# Reading a minibinder interface on an Rrf2 regulator

Target, an Rrf2 family transcriptional regulator from Balneolaceae: MFLNQTSHYALRAMTGLVISETDEPVGSKRLAEVTSVPSHYLSKIMRKMVKAGYVESRKGHGGGFTLKVAPDKIRIIDVLNASGFDLEDQPCVFGFDSCGDDNPCALHPVWKQLKTCFTDWSHNTTLEDIRRESSKLEDVKRWVKE

Starting minibinder, 64 residues: SILEKLLKSLNPEIIDLPLIMFVKYIGKEILEKAKSKEEEKKILYAVMNMFGDVSKEEFEKIIN

This is the structural model for those sequences.
């Protein structure tokens, strides 16, 4: 699998954080509910985001998580790196066994293009871009308020 | 199209937003160049599995 469970959950957690209200900290229970990330994994993810300097954790009544850095300064690749993802060491997703330059499958050129596109996209897409996209989706509006 | 069906199916899921954004990003560069509908399905299946485990049965339900 290209994104391991930790990286996958990291994207979910930061997506949930950025699309929630940013005036106040987002509680861990609320964030777990909106992201469908198991609570113990959410704690692990948010500790990694705090260690990377992207999230501030506040304890006590009214506590939770806030972004420490402006969303337009946090790229998708930054979240993945903070979760321990290694973009450069990823095998071909089309093959069952090993697919590479030495023994390519019919879709290996497409995989190389997908990997390049993902690299470019993740380096040029920020949490602010996610927030902006969320305001365009009808179901996001229903999820947030209704 | 397969892409339109996929995007419509993913639209209700807030946690799929990065996937939706990436699928839209590759649409013109990769999916329009697919040589067949079967190749397009394989590419989309691979992209969905880049962001999480999706069974072939689950994918077929989404695009049909």

The binder's second and third helices lie against a largely hydrophobic target surface that includes Leu114, Cys117, Phe118, Trp121 and Ile130. The loop before binder helix 2 reaches target Arg12 and Thr35. Every verdict on binding here comes from evaluating predicted interfaces, so structures and outcomes alike are computed, not measured.

All replacements are in the binder. Each design is built on and compared with the running best, initially the starting sequence.

## 1. I15S + A46G + G52E

Q: Loop residue Ile15 rests against target Arg12 and Thr35, Ala46 in helix 3 meets target Phe94, and loop residue Gly52 grazes target Met1 and His8. What does I15S + A46G + G52E do?

A: The design is expected to be a stronger binder and becomes the running best. Ser15 keeps the same partners, while Gly46 and Glu52 only brush the target. Binder Asp16 gains a hydrogen bond to target His8 and contact with Arg12. A better-seated loop may explain the gain, but no single replacement can be credited.

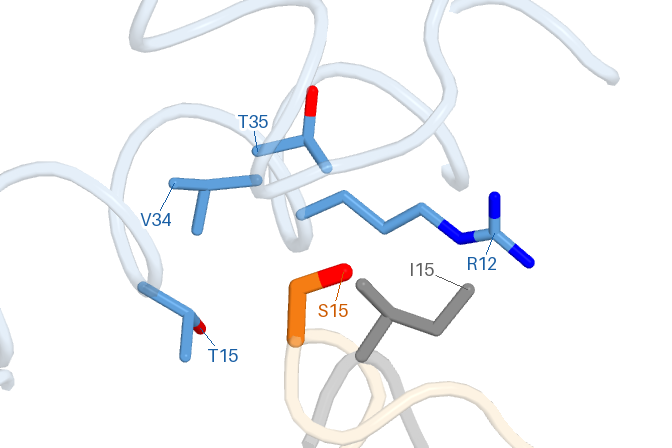
I15S near target Arg12 and Thr35, with the old side chain gray, the new one orange and target residues blue. In every panel, a dashed line is a polar contact in that particular model; the text counts only contacts that most of the models share.

## 2. L17P + V23L + K56E

Q: In helix 2, Leu17 touches target Glu133, Ser134 and Val140. Val23 in that helix and Lys56 in helix 4 have no lasting target contact. How does L17P + V23L + K56E fare?

A: The combination is predicted to be harmful. Pro17 meets target Thr15, Val140 and Trp143, and binder Asp16 loses its salt bridge to target Arg12. Proline's constrained backbone may reposition the adjoining loop, although its effect is not isolated.

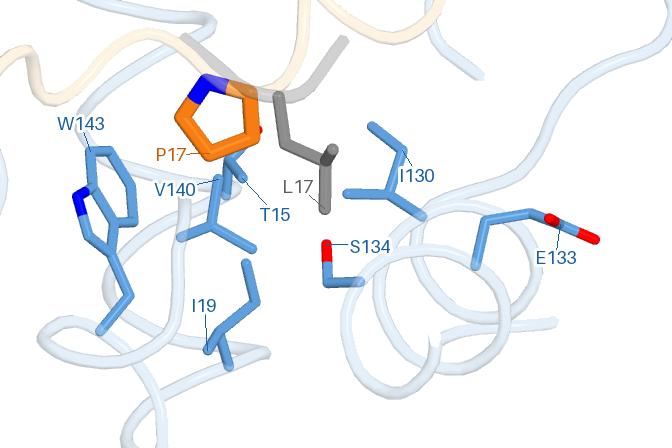
L17P among target Thr15, Glu133, Ser134, Val140 and Trp143.

## 3. P18R

Q: Pro18, early in helix 2, nestles against target Thr15 and Ile130. What follows from P18R?

A: A much weaker binder is expected. Arg18 lies against target Leu11 and Arg12, and binder Asp16 loses its hydrogen bond to target His8. Placing a long, positive side chain beside another arginine probably causes both repulsion and crowding.

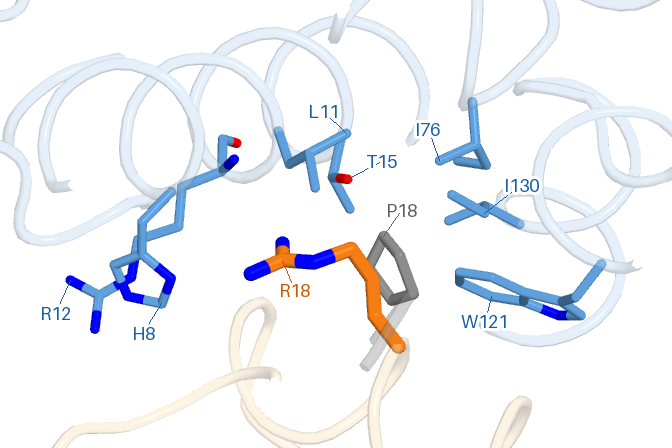
P18R with target Leu11, Arg12, Thr15 and Ile130.

## 4. S15E + M21Q + K56Q

Q: Ser15 contacts target Arg12 and Thr35, Met21 in helix 2 lies along target Asp129, Ile130 and Glu133, and Lys56 has no consistent partner. What is the effect of S15E + M21Q + K56Q?

A: Together they are predicted to be damaging. Glu15 forms a salt bridge with target Arg12 and Gln21 a hydrogen bond with target Trp121, but binder Asp16 loses its bond to target His8. The new polar pairings may not repay the interactions they displace.

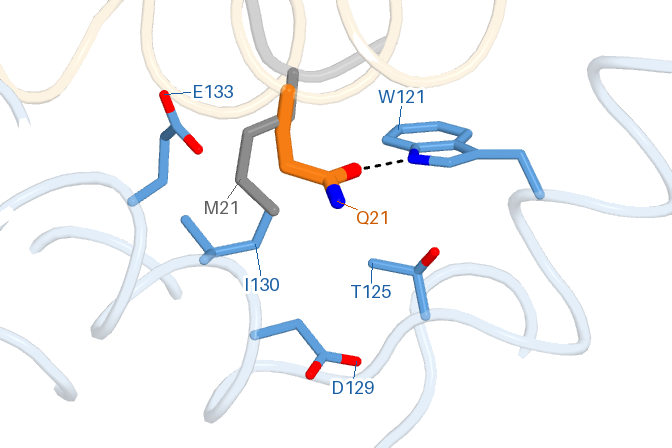
M21Q beside target Trp121, Asp129, Ile130 and Glu133.

## 5. M21N

Q: Met21 spans target Asp129, Ile130 and Glu133. What happens with M21N alone?

A: This design is expected to be a weaker binder. Asn21 hydrogen-bonds to target Trp121 and Glu133 and still touches Ile130, while the binder loop's contacts rearrange. A short amide likely covers this patch less well than methionine, and it must shed water to make its bonds.

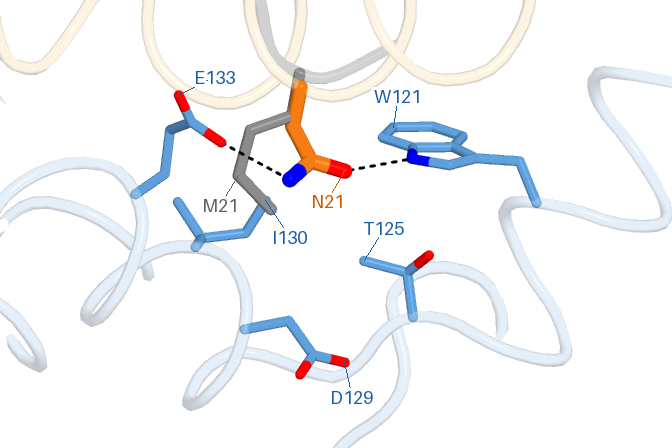
M21N with target Trp121, Asp129, Ile130 and Glu133.

## 6. G46Y

Q: Gly46 only skims target Phe94 and Leu114. How does adding an aromatic ring through G46Y turn out?

A: The replacement is predicted to be harmful. Tyr46 reaches target Phe94, Leu107, Val110 and Leu114, but binder Lys42 loses target Leu107, and more distant contacts also go. The ring may prop helix 3 out of its preferred position despite the added local packing.

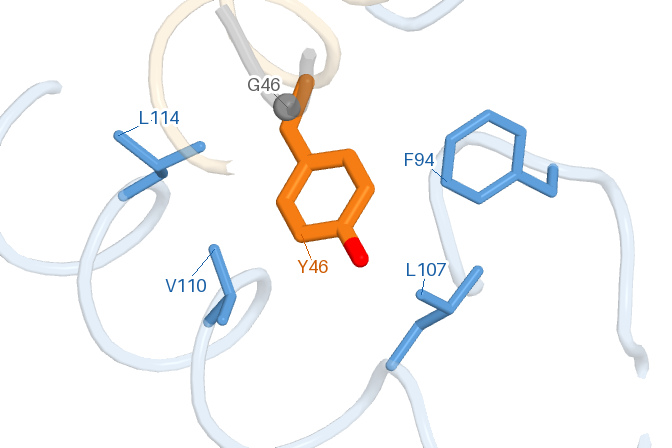
G46Y facing target Phe94, Leu107, Val110 and Leu114.

## 7. L3I

Q: Binder Leu3, in helix 1, has no persistent contact with the target. Does L3I matter?

A: It is predicted to be harmless but brings no gain, so the running best stays. Ile3 also lacks a steady partner, and exchanging similar hydrophobic residues here presumably leaves the interface alone.

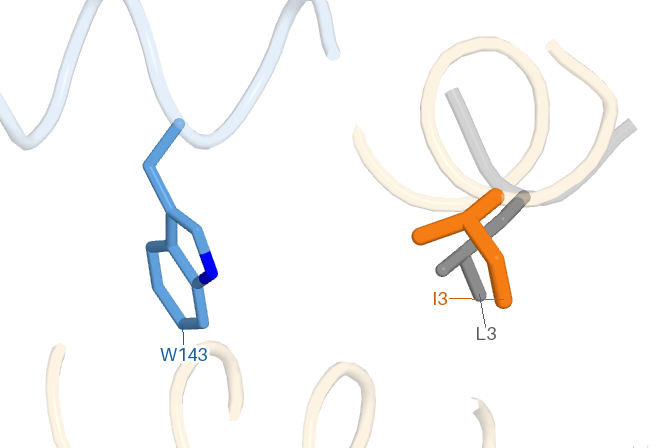
L3I shown with target Trp143.

## 8. F22D

Q: Phe22 in helix 2 sits against target Cys117, Phe118 and Trp121. What comes of F22D?

A: It is predicted to be severely damaging. The binder can no longer be placed reliably, so new contacts cannot be described. The likely cause is that a small, charged carboxylate cannot substitute for an aromatic ring on this hydrophobic surface.

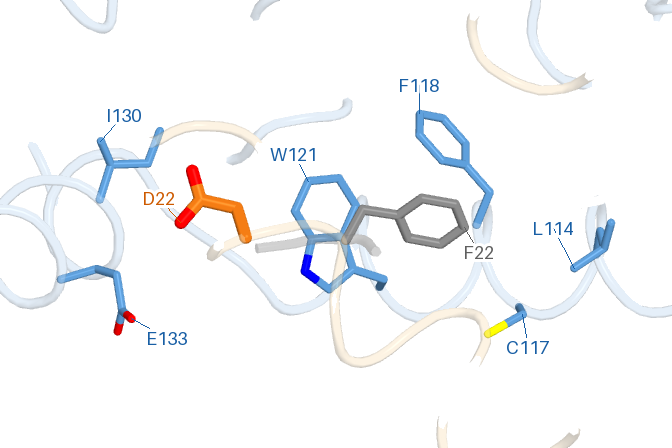
F22D overlaid on the earlier design's pose, with target Cys117, Phe118 and Trp121.

## 9. P12M + L17N + G46Y

Q: Loop residue Pro12 grazes target Val144, Leu17 meets target Glu133, Ser134 and Val140, and Gly46 skims target Phe94 and Leu114. How does P12M + L17N + G46Y compare?

A: It is expected to be a far weaker binder. Met12 finds no stable partner, Asn17 hydrogen-bonds to target Ser134, and Tyr46 packs as in design 6. G46Y is already unfavorable alone, and losing leucine's nonpolar contacts may add to the cost.

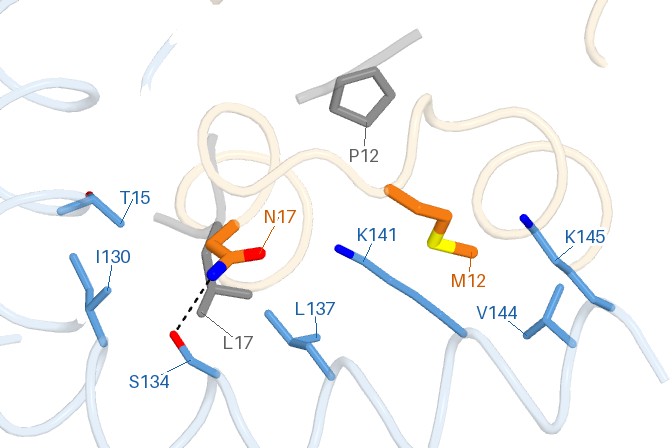
L17N and P12M with target Ser134, Leu137 and Val144.

## 10. E13Q

Q: Glu13 in the binder loop leans on target Arg12. What does removing its charge with E13Q do?

A: The replacement is predicted to be tolerated, with essentially no change, and is not carried forward. Gln13 hydrogen-bonds to target Ser36 instead, perhaps trading one modest contact for another.

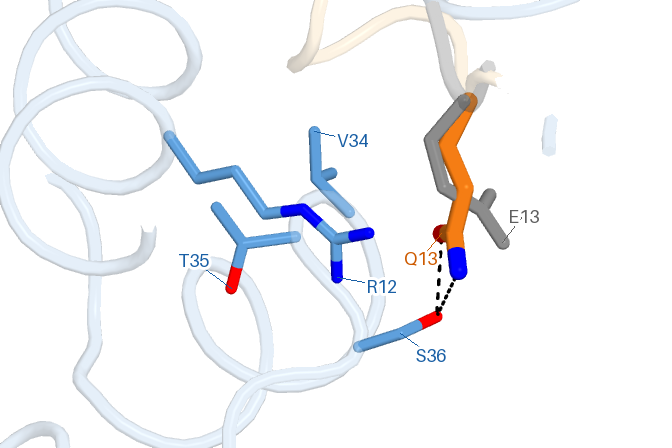
E13Q near target Arg12 and Ser36.

## 11. I26V

Q: Ile26 in helix 2 touches target Cys117. What results when I26V trims it by one carbon?

A: The trim is predicted to be advantageous and joins the running best. Val26 contacts target Leu114, while binder Glu13 gains a hydrogen bond to target Ser36 and binder Leu17 loses target Val140. Valine keeps the branched, hydrophobic character and may fit the available space more comfortably.

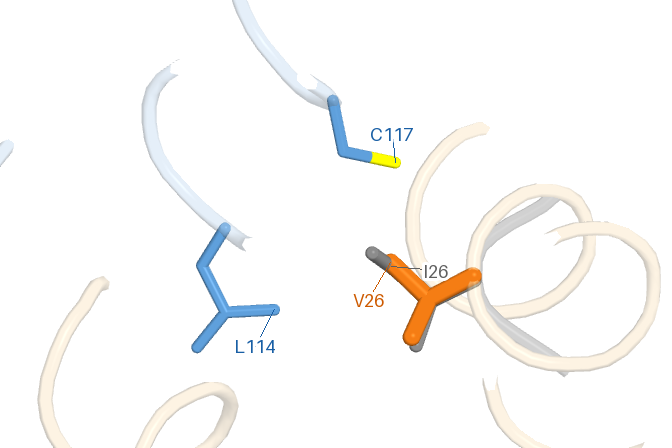
I26V beside target Leu114 and Cys117.

## 12. I14L

Q: Loop residue Ile14 rests on target Val140. How does the design respond to I14L?

A: Binding is expected to stay about the same, and Ile14 is retained. Leu14 touches target Ile19 as well as Val140, suggesting that this spot accepts either hydrophobic shape.

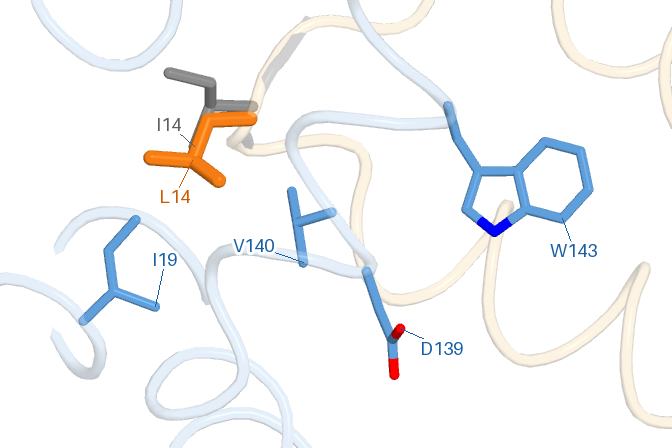
I14L with target Ile19, Val140 and Trp143.

## 13. E13Y + D16T + F22L

Q: Glu13 contacts target Arg12 and Ser36. In the same loop, Asp16 hydrogen-bonds to target His8 and forms a salt bridge with Arg12. Phe22 covers target Cys117, Phe118 and Trp121. What does E13Y + D16T + F22L yield?

A: A weaker binder is expected, and the pose shifts. Tyr13 and Thr16 make no sustained contacts, while Leu22 keeps target Phe118 and Trp121 but loses Cys117. Both the loss of acidic groups near target Arg12 and the smaller hydrophobic anchor could contribute.

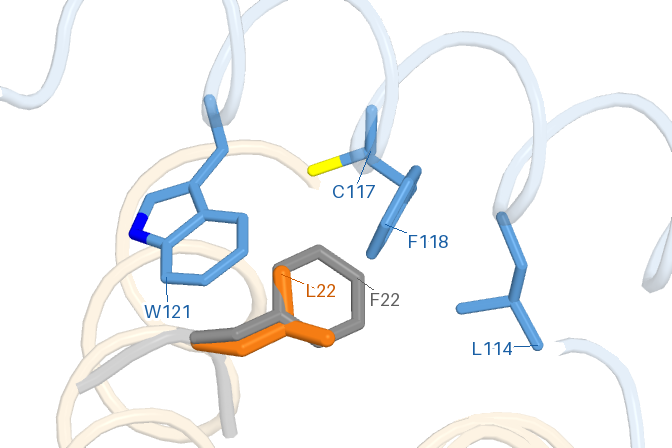
F22L facing target Cys117, Phe118 and Trp121.

## 14. N49R

Q: Asn49 in helix 3 lies against target Val93. What is the effect of N49R?

A: It is predicted to be helpful, giving a new running best. Arg49 keeps that contact and adds a hydrogen bond to the Val93 backbone, though binder Asp53 loses one to target Met1. Arginine's reach probably lets it pack and donate a hydrogen bond at once.

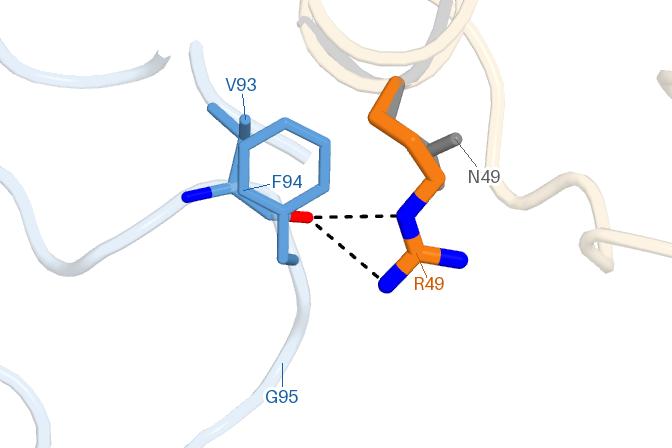
N49R alongside target Val93, Phe94 and Gly95.

## 15. I20W + K24M + F51N

Q: Ile20 and Lys24 in helix 2 both touch target Trp143, and Phe51 in helix 3 meets target Leu3. How does I20W + K24M + F51N fare?

A: The set is predicted to be damaging. Trp20 and Met24 have no regular partners, Asn51 merely grazes target Met1, and binder Glu4 and Leu7 also lose target Trp143. Reduced packing in both regions is a plausible cause, though the replacements cannot be judged separately.

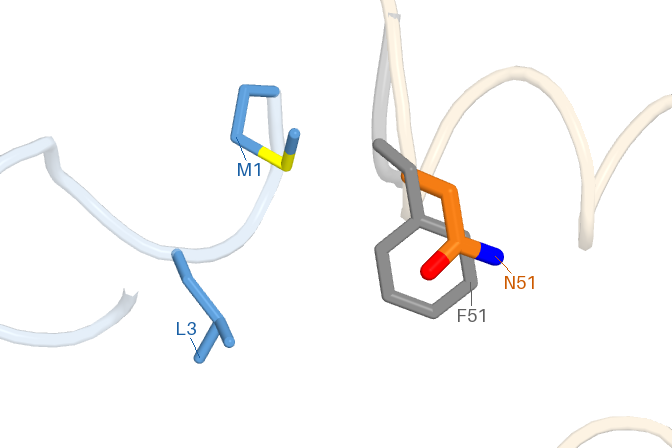
F51N near target Met1 and Leu3.

## 16. M21N

Q: Met21 still contacts target Asp129, Ile130 and Glu133. What does M21N do now that the binder carries Val26 and Arg49?

A: Again it is predicted to be harmful. Asn21 hydrogen-bonds to target Trp121 and Glu133, while binder Glu4 and Leu7 lose target Trp143. The same outcome in two backgrounds supports a preference for methionine's longer, nonpolar side chain.

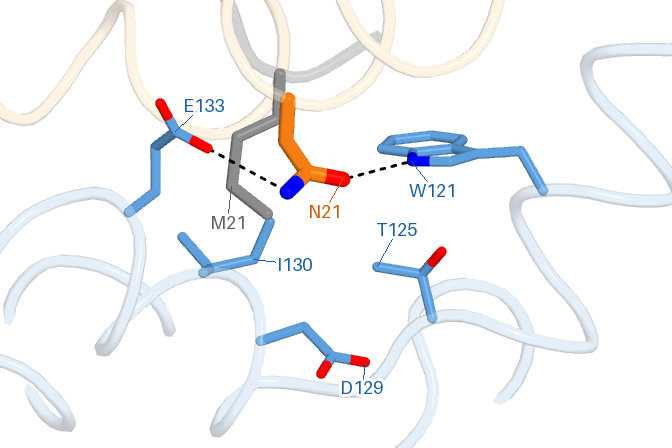
M21N among target Trp121, Thr125, Ile130 and Glu133.

## 17. S15M + P18L + M21N

Q: Ser15 meets target Arg12 and Thr35, Pro18 touches target Thr15, Trp121 and Ile130, and Met21 spans target Asp129, Ile130 and Glu133. What follows from S15M + P18L + M21N?

A: The result is expected to be a weaker binder. Met15 contacts target His8 and Arg12, Leu18 meets target Leu11 and Ile130, and Asn21 hydrogen-bonds to target Trp121. Binder Asp16 loses its bond to target His8. Bulkier neighbors may displace it, but M21N could account for the decline by itself.

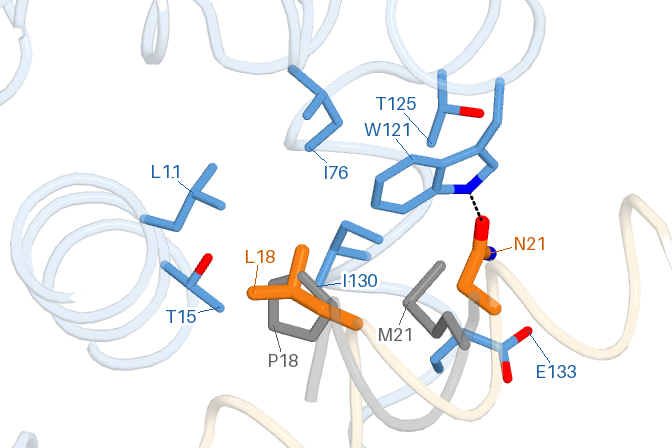
M21N and P18L with target Leu11, Thr15, Trp121 and Ile130.

## 18. I20Y

Q: Ile20 leans against target Trp143. What happens with I20Y?

A: It is predicted to be highly damaging. Tyr20 touches target Val140 and Trp143, but binder Pro18 and Tyr25 lose target Trp121, and Tyr25 leaves Cys117 for Glu133. The larger ring may lever helix 2 away from the hydrophobic center.

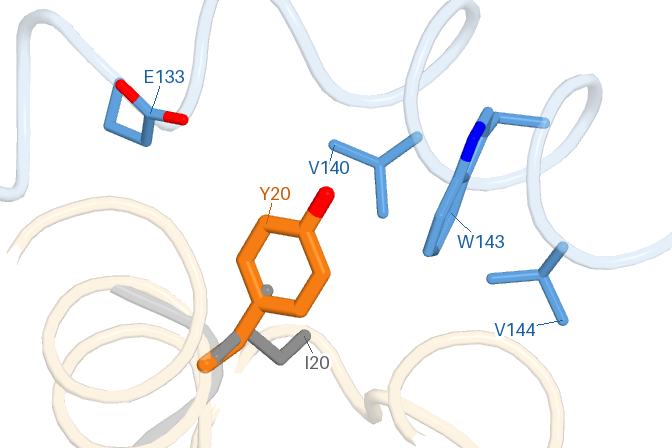
I20Y beside target Glu133, Val140 and Trp143.

## What the target wants

The best design overall is design 14, carrying I15S + I26V + A46G + N49R + G52E. It is expected to be a much stronger binder than the start, and its interface is modelled with confidence.

Final sequence: SILEKLLKSLNPEISDLPLIMFVKYVGKEILEKAKSKEEEKKILYGVMRMFEDVSKEEFEKIIN

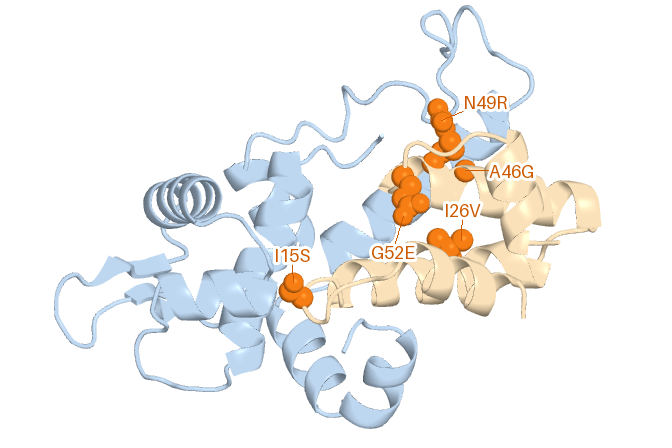
The final complex, with the target pale blue, the binder pale orange and side chains that differ from the start as orange spheres.

The predictions favor a hydrophobic center on binder helix 2: aromatic Phe22 against target Cys117, Phe118 and Trp121, nonpolar Met21 and compact Pro18 against target Ile130, and small, branched Val26 against target Leu114. Binder Leu17 and Ile20 extend this packing to target Val140 and Trp143. Binder Met50, never replaced, adds hydrophobic contacts and backbone hydrogen bonds to target Phe2 and Leu3.

Around that center, they favor acidic Asp16 facing target His8 and Arg12, and a long hydrogen-bond donor, Arg49, reaching the backbone of target Val93. Small residues appear to suit binder positions 15 and 46, although these arrive together, and positions 3, 13 and 14 tolerate conservative replacements.

The predictions disfavor arginine at binder position 18, polar amides at 21, aspartate at 22 and bulky rings at 20 or 46. Extra contacts appear worthwhile only when the central packing and the loop's polar anchor stay in place.